The target is an RNase H type-1 domain-containing protein from the Patescibacteria group. Its site is a largely hydrophobic surface where several strands run beside the last helix and the short tail that follows it. The binder is a helical minibinder of 63 residues.

Target sequence: MSKIRIFSDGAARGNPGPSAVGIVIETERGKRTYREFIGYATNNEAEYKALIFALQKVKLISGKAKSKKLSLDCFLDSELIVKQLNHKYKVLEENIQKYFLLLWNLSTDFKEVKYSHIPRSKNSEADRLANLALDEATRAQSRIF

Starting binder sequence: MTQEEREAKVYAAMLMLAYEKGNLPKYLSSEQLKEFLSQPDGEKRYKLLKKYFLEKKKEEKKQ

Here is the predicted structure of the unmutated complex.
Amino acid sequence: MSKIRIFSDGAARGNPGPSAVGIVIETERGKRTYREFIGYATNNEAEYKALIFALQKVKLISGKAKSKKLSLDCFLDSELIVKQLNHKYKVLEENIQKYFLLLWNLSTDFKEVKYSHIPRSKNSEADRLANLALDEATRAQSRIF
Amino acid sequence: MTQEEREAKVYAAMLMLAYEKGNLPKYLSSEQLKEFLSQPDGEKRYKLLKKYFLEKKKEEKKQ
């Protein structure tokens, strides 16, 4: 089996504001989860960065040669972004355009990448991971300043 | 990614939030504030704050 399921969520506290990503990667062999504080972003920027982070993780784990044989099913709870990635909506914001192009380039490293919208209730683990990364950054704040 | 790079992101993000709330002058020197305000957009401002953090860490290591 060469199909991988990815669940991703980008979160920001403020629009823009402190932001983080959470991802779940499901393969036949099991499940891997990742989270990362990504800095200062809008909600839409965080959602795109979550996908970029996920594809980069799959490529790192699998290596270049194996990645070319993988089909990725990506699930996210942002209908807007799914429609942008599936060519139903234009991408007019300059910052989003650069993330769109990054995803375009990354997707060429795989056999196929698909994007599907899911209800927020079905994306709860990715959401939890993103918020956990935000909480961890908040707790670290006092040591940094 | 290194621990210092992770900390730089938190530092810069929190100072961008402080800027939005009118509190940034409490955290920067007058010279840093002038440079920050001269940046053309928020992305460049955020990157500048990361640079300030990393410079501060280098100076602390020399002591």

At the outset, the binder's first helix lies across the target's Pro18, Phe37, Gly39 and Tyr40 on the strand side, and Ala137, Gln141, Ile144 and Phe145 on the side of the helix and tail. The binder's third helix adds further contacts, including a salt bridge from its Glu43 to target Lys98. Every complex described here is a computed model, so both the contacts and the outcomes are predictions rather than measurements.

## Design 1: M16F

The first change puts phenylalanine in place of Met16, which sits on the binder's first helix against target Tyr40. Predicted affinity falls sharply, and the starting design remains the current lead. The variant cannot be placed reliably on the target. Pairing two aromatic rings looks attractive, but a rigid ring may be unable to follow the surface as methionine does.

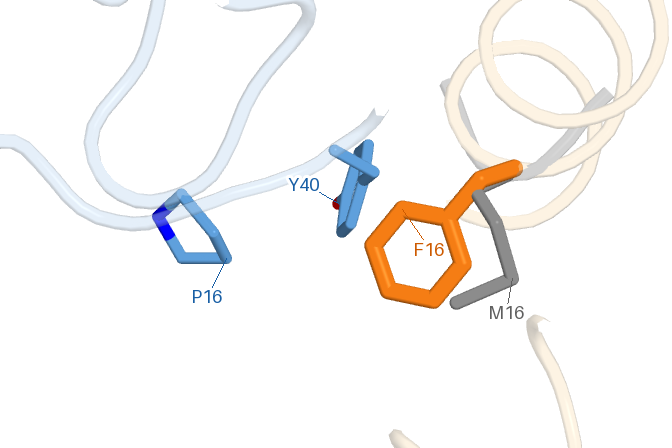
M16F laid onto the earlier pose, with the old side chain in gray, the new one in orange, and target Pro16 and Tyr40 in blue. The close-ups each come from a single predicted structure, whose polar contacts are dashed; some don't hold up in repeat predictions, and the text doesn't count them.

## Design 2: M16W

The same methionine beside target Tyr40 now becomes tryptophan. This design ranks worse than the current lead and is dropped. Again no dependable pose emerges. Tryptophan is larger than phenylalanine yet costs less, so bulk alone is unlikely to be the trouble.

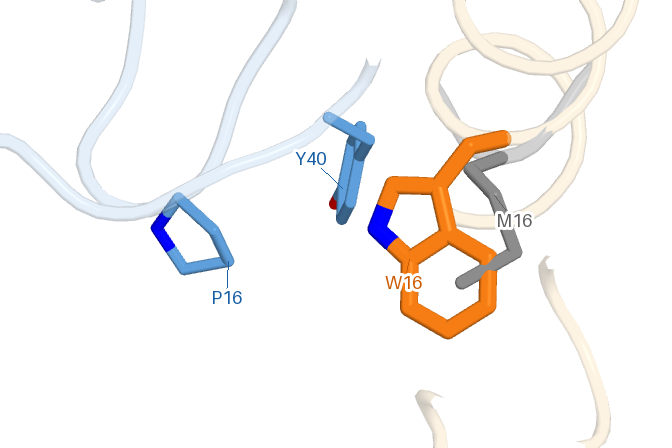
M16W overlaid on the earlier pose, near target Pro16 and Tyr40.

## Design 3: Y27W

Tyr27, in a binder loop, touches Phe145 at the target's tail and is enlarged to tryptophan. Predicted binding is essentially unchanged, so tyrosine stays. The new ring makes no lasting target contact. Elsewhere, binder Glu20 settles against target Tyr40, while binder Glu7 and Phe53 leave target Ile144. These peripheral shifts may cancel or simply matter little.

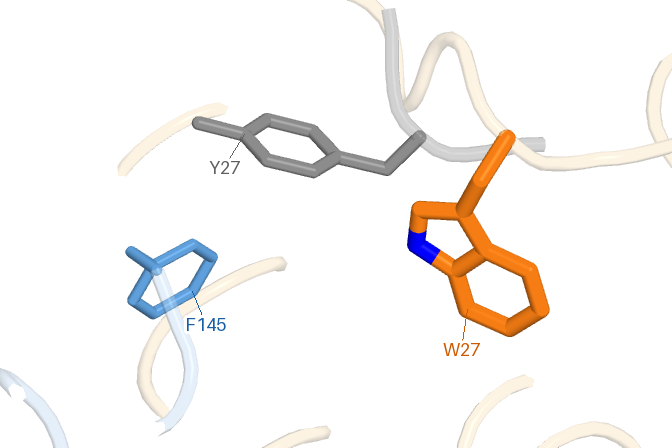
Y27W shown with target Phe145.

## Design 4: M14Y

Tyrosine replaces Met14, which projects from the binder's first helix toward target Pro18, Gln141 and Phe145. The change is predicted to boost binding, and this design becomes the current lead. Tyr14 keeps those neighbors, reaches target Phe37 and hydrogen bonds to target Thr138. The ring probably fills the space between strands and helix more fully, while bringing its hydroxyl to a polar partner.

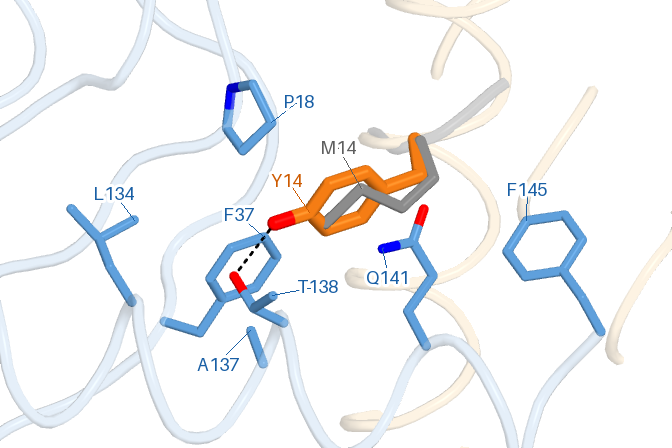
M14Y among target Pro18, Phe37, Thr138, Gln141 and Phe145.

## Design 5: K9M

Binder Lys9, on the first helix, rests against target Phe37 and is changed to methionine. The calculation favors this, and Met9 joins Tyr14 in the current lead. It holds on to Phe37 and extends to target Ile38. Methionine offers a long, flexible chain without lysine's charge, which likely suits this nonpolar stretch of strand.

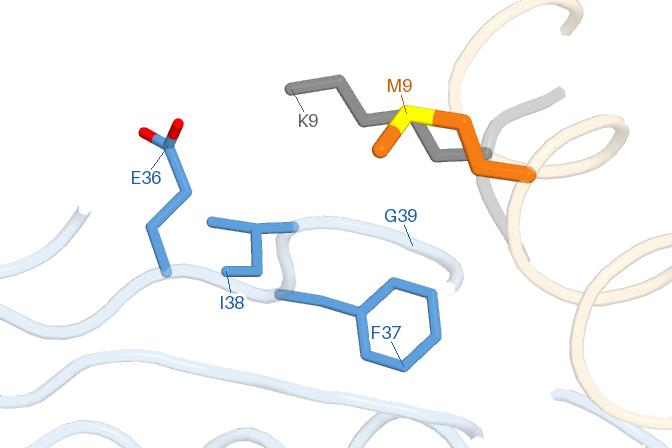
K9M beside target Glu36, Phe37, Ile38 and Gly39.

## Design 6: Y14N

Asparagine takes the place of binder Tyr14, which in the current lead touches target Pro18, Ala137 and Gln141 and hydrogen bonds to Thr138. The design ranks far worse and is discarded. Its position on the target is uncertain, but a short amide presumably supplies neither the ring's surface nor its reach.

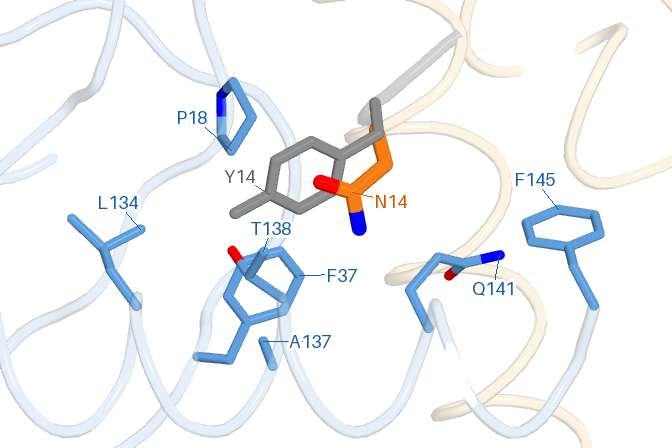
Y14N with target Pro18, Ala137, Thr138 and Gln141.

## Design 7: E7Y

Glu7, early in the binder's first helix, leans on target Ile144 and becomes tyrosine. The ranking hardly moves, and the change is not kept. Tyr7 retains the Ile144 contact and adds a hydrogen bond to target Arg143. At the edge of an interface, such a bond may be worth little more than the bonds to water it replaces.

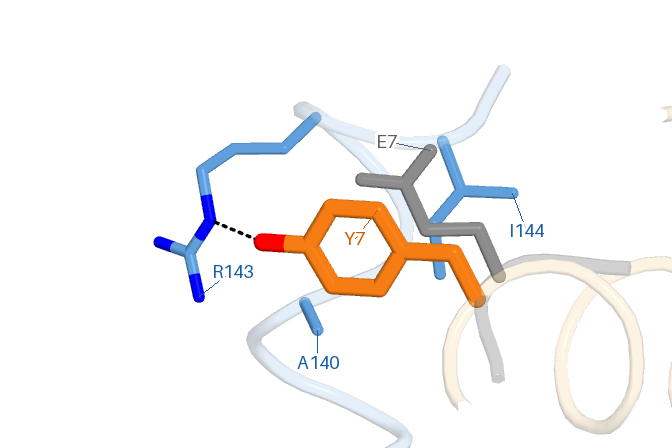
E7Y near target Ala140, Arg143 and Ile144.

## Design 8: Y14S

Here serine replaces binder Tyr14, whose side chain stretches from target Pro18 across to Ala137, Thr138 and Gln141. The calculation strongly disfavors it, so the current lead stands. The model settles on no trustworthy arrangement. Serine has a hydroxyl too, but it probably sits too close to the backbone to do the same job and leaves the ring's space empty.

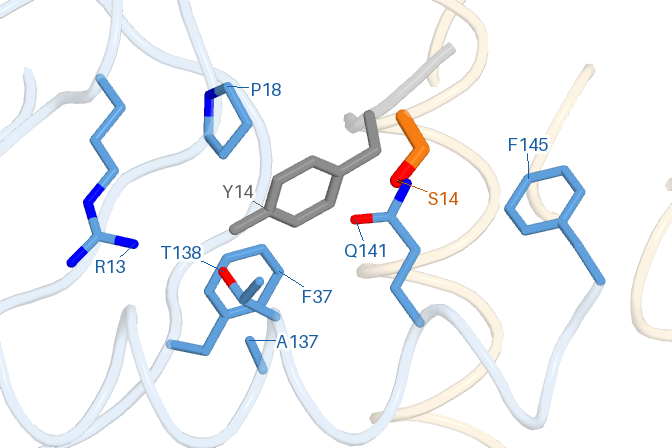
Y14S with target Pro18, Phe37, Ala137, Thr138 and Gln141.

## Design 9: M16L

Binder Met16, the partner of target Tyr40, is changed to leucine, a hydrophobic residue of similar volume. This is predicted to diminish binding, and methionine is retained. Leu16 still touches Tyr40, so the contacts do not explain the loss. Taken with the two aromatic variants, it suggests a preference for a flexible, unbranched chain.

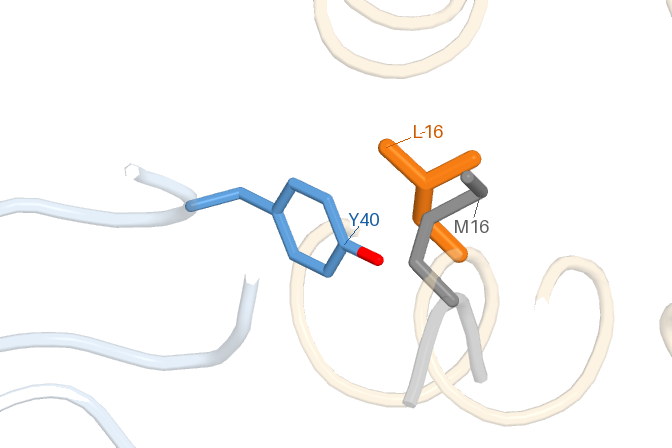
M16L beside target Tyr40.

## Design 10: L17Q

Leu17 on the binder's first helix lies against target Pro18 and is swapped for glutamine. Predicted affinity holds about level, and leucine stays. Gln17 keeps the proline contact and hydrogen bonds to the backbone of target Arg13. The new bond may just repay the cost of pulling an amide out of water.

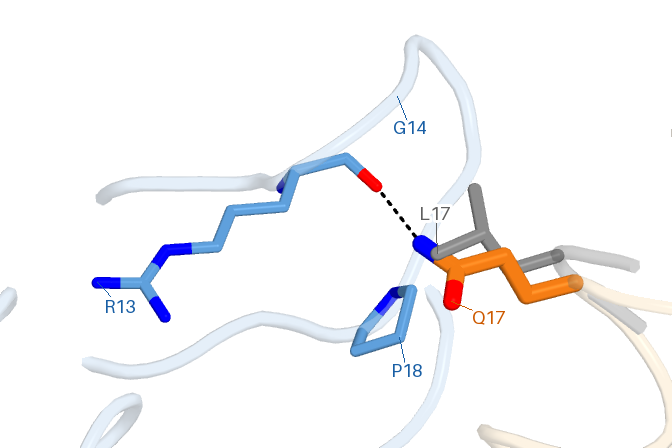
L17Q near target Arg13, Gly14 and Pro18.

## Design 11: Y14T

Threonine now stands in for binder Tyr14, the neighbor of target Pro18, Ala137 and Gln141 and the hydrogen bond partner of Thr138. The design ranks worse and is set aside. Thr14 hydrogen bonds to target Gln141 and touches Phe145, but gives up Pro18, Ala137 and Thr138. Those substitute contacts may explain why it suffers less than serine or asparagine, though it seems too short to bridge the site.

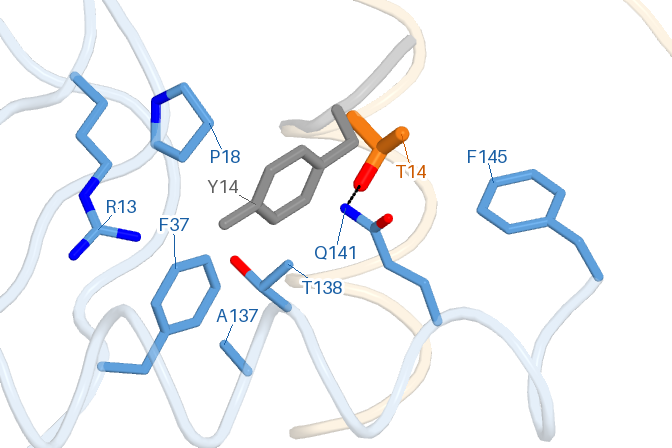
Y14T with target Pro18, Thr138, Gln141 and Phe145.

## Design 12: L15P

Leu15, within the binder's first helix, contacts target Phe145 and becomes proline. Predicted affinity drops steeply, and the current lead is unchanged. No reliable complex is obtained. Proline lacks the backbone NH that helical hydrogen bonding requires, so it likely distorts the main binding helix as well as removing the leucine contact.

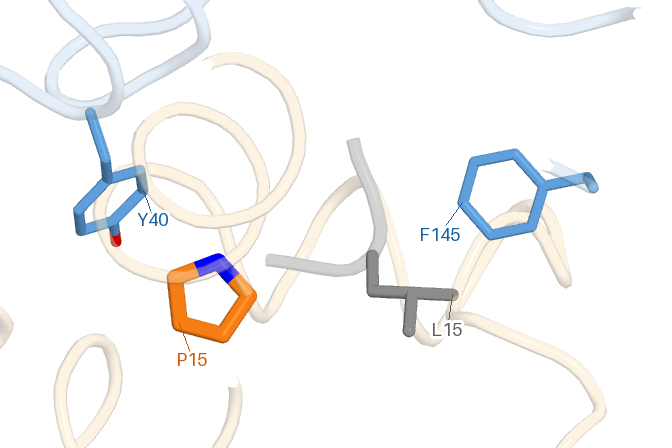
L15P laid onto the earlier pose, with target Tyr40 and Phe145.

## Design 13: R6Y

Arg6, on the binder's first helix, has no consistent contact with the target and is replaced by tyrosine. Predicted affinity rises, making this the current lead. Tyr6 lies against target Phe37 and hydrogen bonds to the backbone of Ala137. Binder Val10 also gains target Gln141, while binder Phe53 loses target Ile144. The benefit probably comes from recruiting an idle position to link the target's strand and helix, much as Tyr14 does.

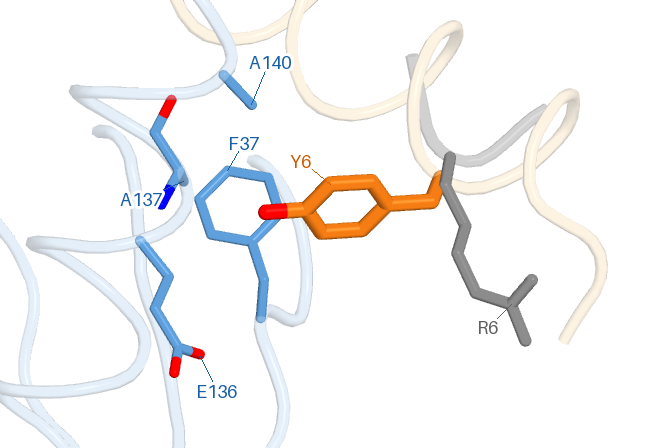
R6Y among target Phe37, Glu136, Ala137 and Ala140.

## Design 14: A13F and M16S

Two changes arrive together on the binder's first helix. Ala13, which sits against target Pro18, Phe37 and Gly39, becomes phenylalanine, and Met16, beside target Tyr40, becomes serine. The pair ranks far worse, and neither is kept. The binder has no well-defined placement. Crowding at position 13 and lost contact at position 16 are both plausible, but this design cannot separate them.

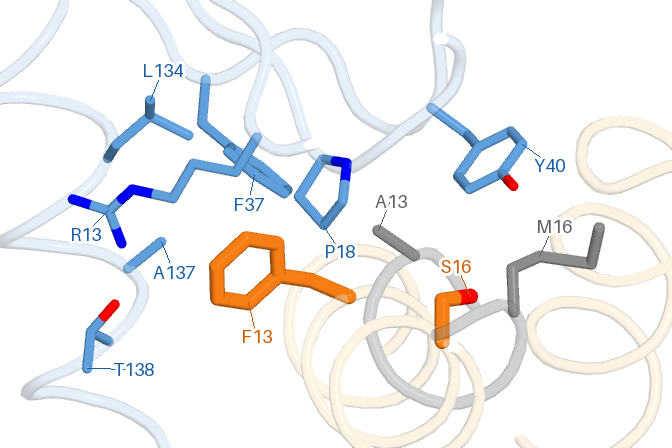
A13F and M16S with target Pro18, Phe37, Tyr40 and Ala137.

## Design 15: A13M

Binder Ala13 alone is changed, presenting methionine to target Pro18, Phe37 and Gly39. This is predicted to diminish binding greatly, so alanine stays. Met13 touches Pro18 and Phe37 but loses Gly39. Binder Tyr6 and Val10 gain contacts with target Ala137 and Ala140, respectively, while binder Tyr14 comes away from Pro18. The longer side chain appears to wedge the helix out of its close seat on the strands.

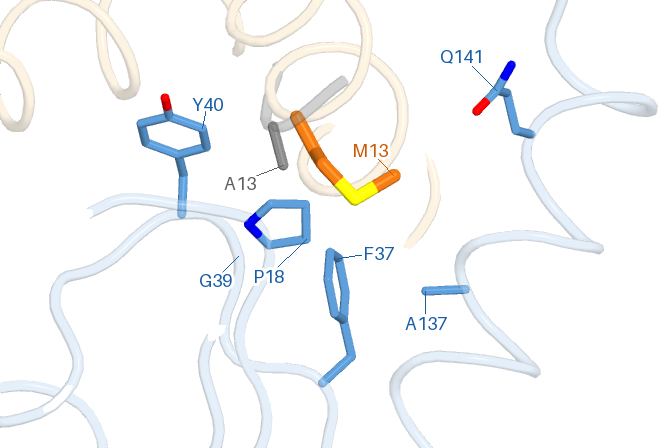
A13M near target Pro18, Phe37, Gly39 and Tyr40.

## Design 16: Y11F and L48V

Tyr11, on the binder's first helix against target Ile144 and Phe145, becomes phenylalanine. Leu48, on its third helix and without a persistent target contact, becomes valine. The calculation favors the pair, and both enter the current lead. Phe11 keeps the same partners, and Val48 still makes no regular contact. Binder Met9 gains target Gly39, and binder Val10 loses target Gln141. Removing a hydroxyl may suit this hydrophobic patch, or valine may adjust the binder's own packing, but neither change can be credited alone.

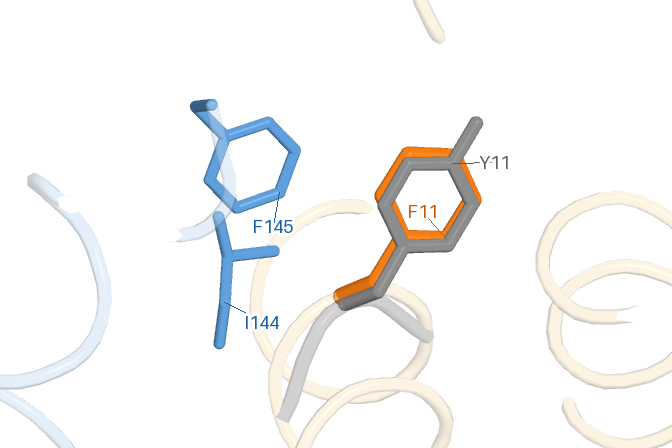
Y11F beside target Ile144 and Phe145.

## Design 17: A13I

Isoleucine replaces binder Ala13 opposite target Pro18, Phe37 and Gly39. The design is heavily disfavored by the calculation and goes no further. Its binding geometry is unresolved. Since branched isoleucine and flexible methionine both fare so poorly, the simplest reading is that there is room here for little more than a methyl group.

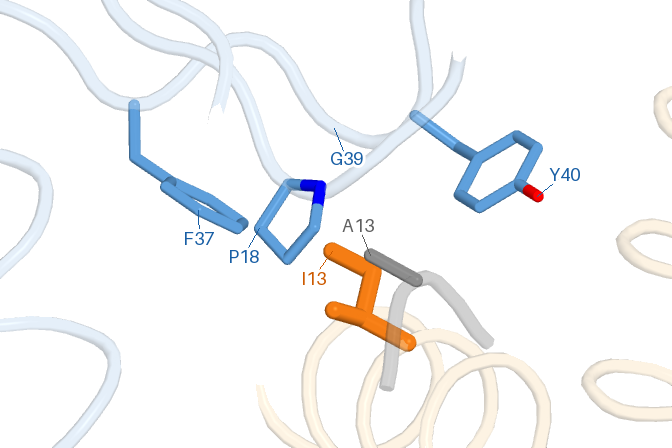
A13I with target Pro18, Phe37, Gly39 and Tyr40.

## Design 18: Y46R

Tyr46, on the binder's third helix, covers target Gly39 and Tyr40 and is changed to arginine. Predicted affinity falls a long way, and tyrosine is kept. Arg46 still reaches Tyr40 but no longer Gly39. Glycine leaves the strand's backbone open to a flat ring, and a mobile, charged side chain is probably a poor cover for it.

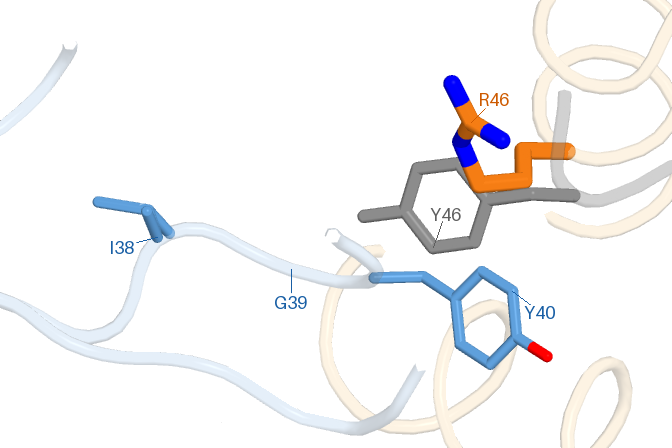
Y46R near target Ile38, Gly39 and Tyr40.

## Design 19: Q3M

Gln3, at the start of the binder's first helix, only grazes target Arg143 and becomes methionine. The design ranks about the same, so the current lead stands. Met3 brushes Arg143 just as lightly, suggesting that this position lies too far out for added hydrophobicity to count.

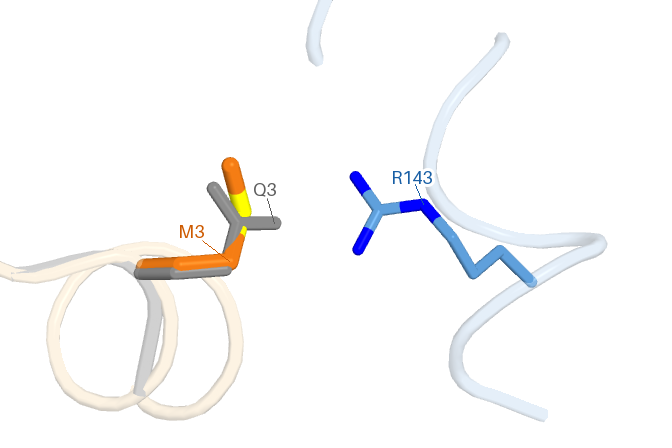
Q3M shown with target Arg143.

## The resulting binder

The best design overall is design 16, which carries R6Y, K9M, Y11F, M14Y and L48V and ranks far better than the start in predicted binding. Its interface is modeled with confidence.

Final binder sequence: MTQEEYEAMVFAAYLMLAYEKGNLPKYLSSEQLKEFLSQPDGEKRYKVLKKYFLEKKKEEKKQ

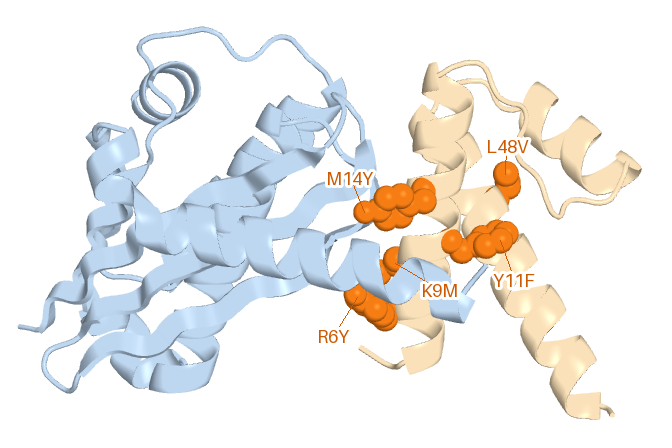
The final complex, with the target in pale blue, the binder in pale orange, and side chains that differ from the start as orange spheres.

## What this target wants from a binder

The predictions favor a helix seated closely on the target's strands, with larger side chains arranged around a small one. That small residue is binder Ala13, facing target Pro18, Phe37 and Gly39. Tyrosines at binder positions 6 and 14 each combine a ring contact on a strand with a hydrogen bond to the target's last helix. Methionine is preferred at position 9, along target Phe37 to Gly39, and at position 16, against target Tyr40. From the binder's third helix, Tyr46 is favored over arginine as a cover for Gly39 and Tyr40. Hydrophobic binder residues Val10, Phe11 and Leu15 meet the patch formed by target Ile144 and Phe145, though Phe11 is favored only as part of a pair with Val48.

The calculations argue against enlarging position 13, putting a short polar residue at 14, using a ring or leucine at 16, or placing proline within the binding helix. Changes at binder positions 3, 7, 17 and 27 leave predicted binding about the same, even where they add a hydrogen bond. On this surface, the new hydrogen bonds that accompany predicted gains come with a ring that also adds nonpolar contact.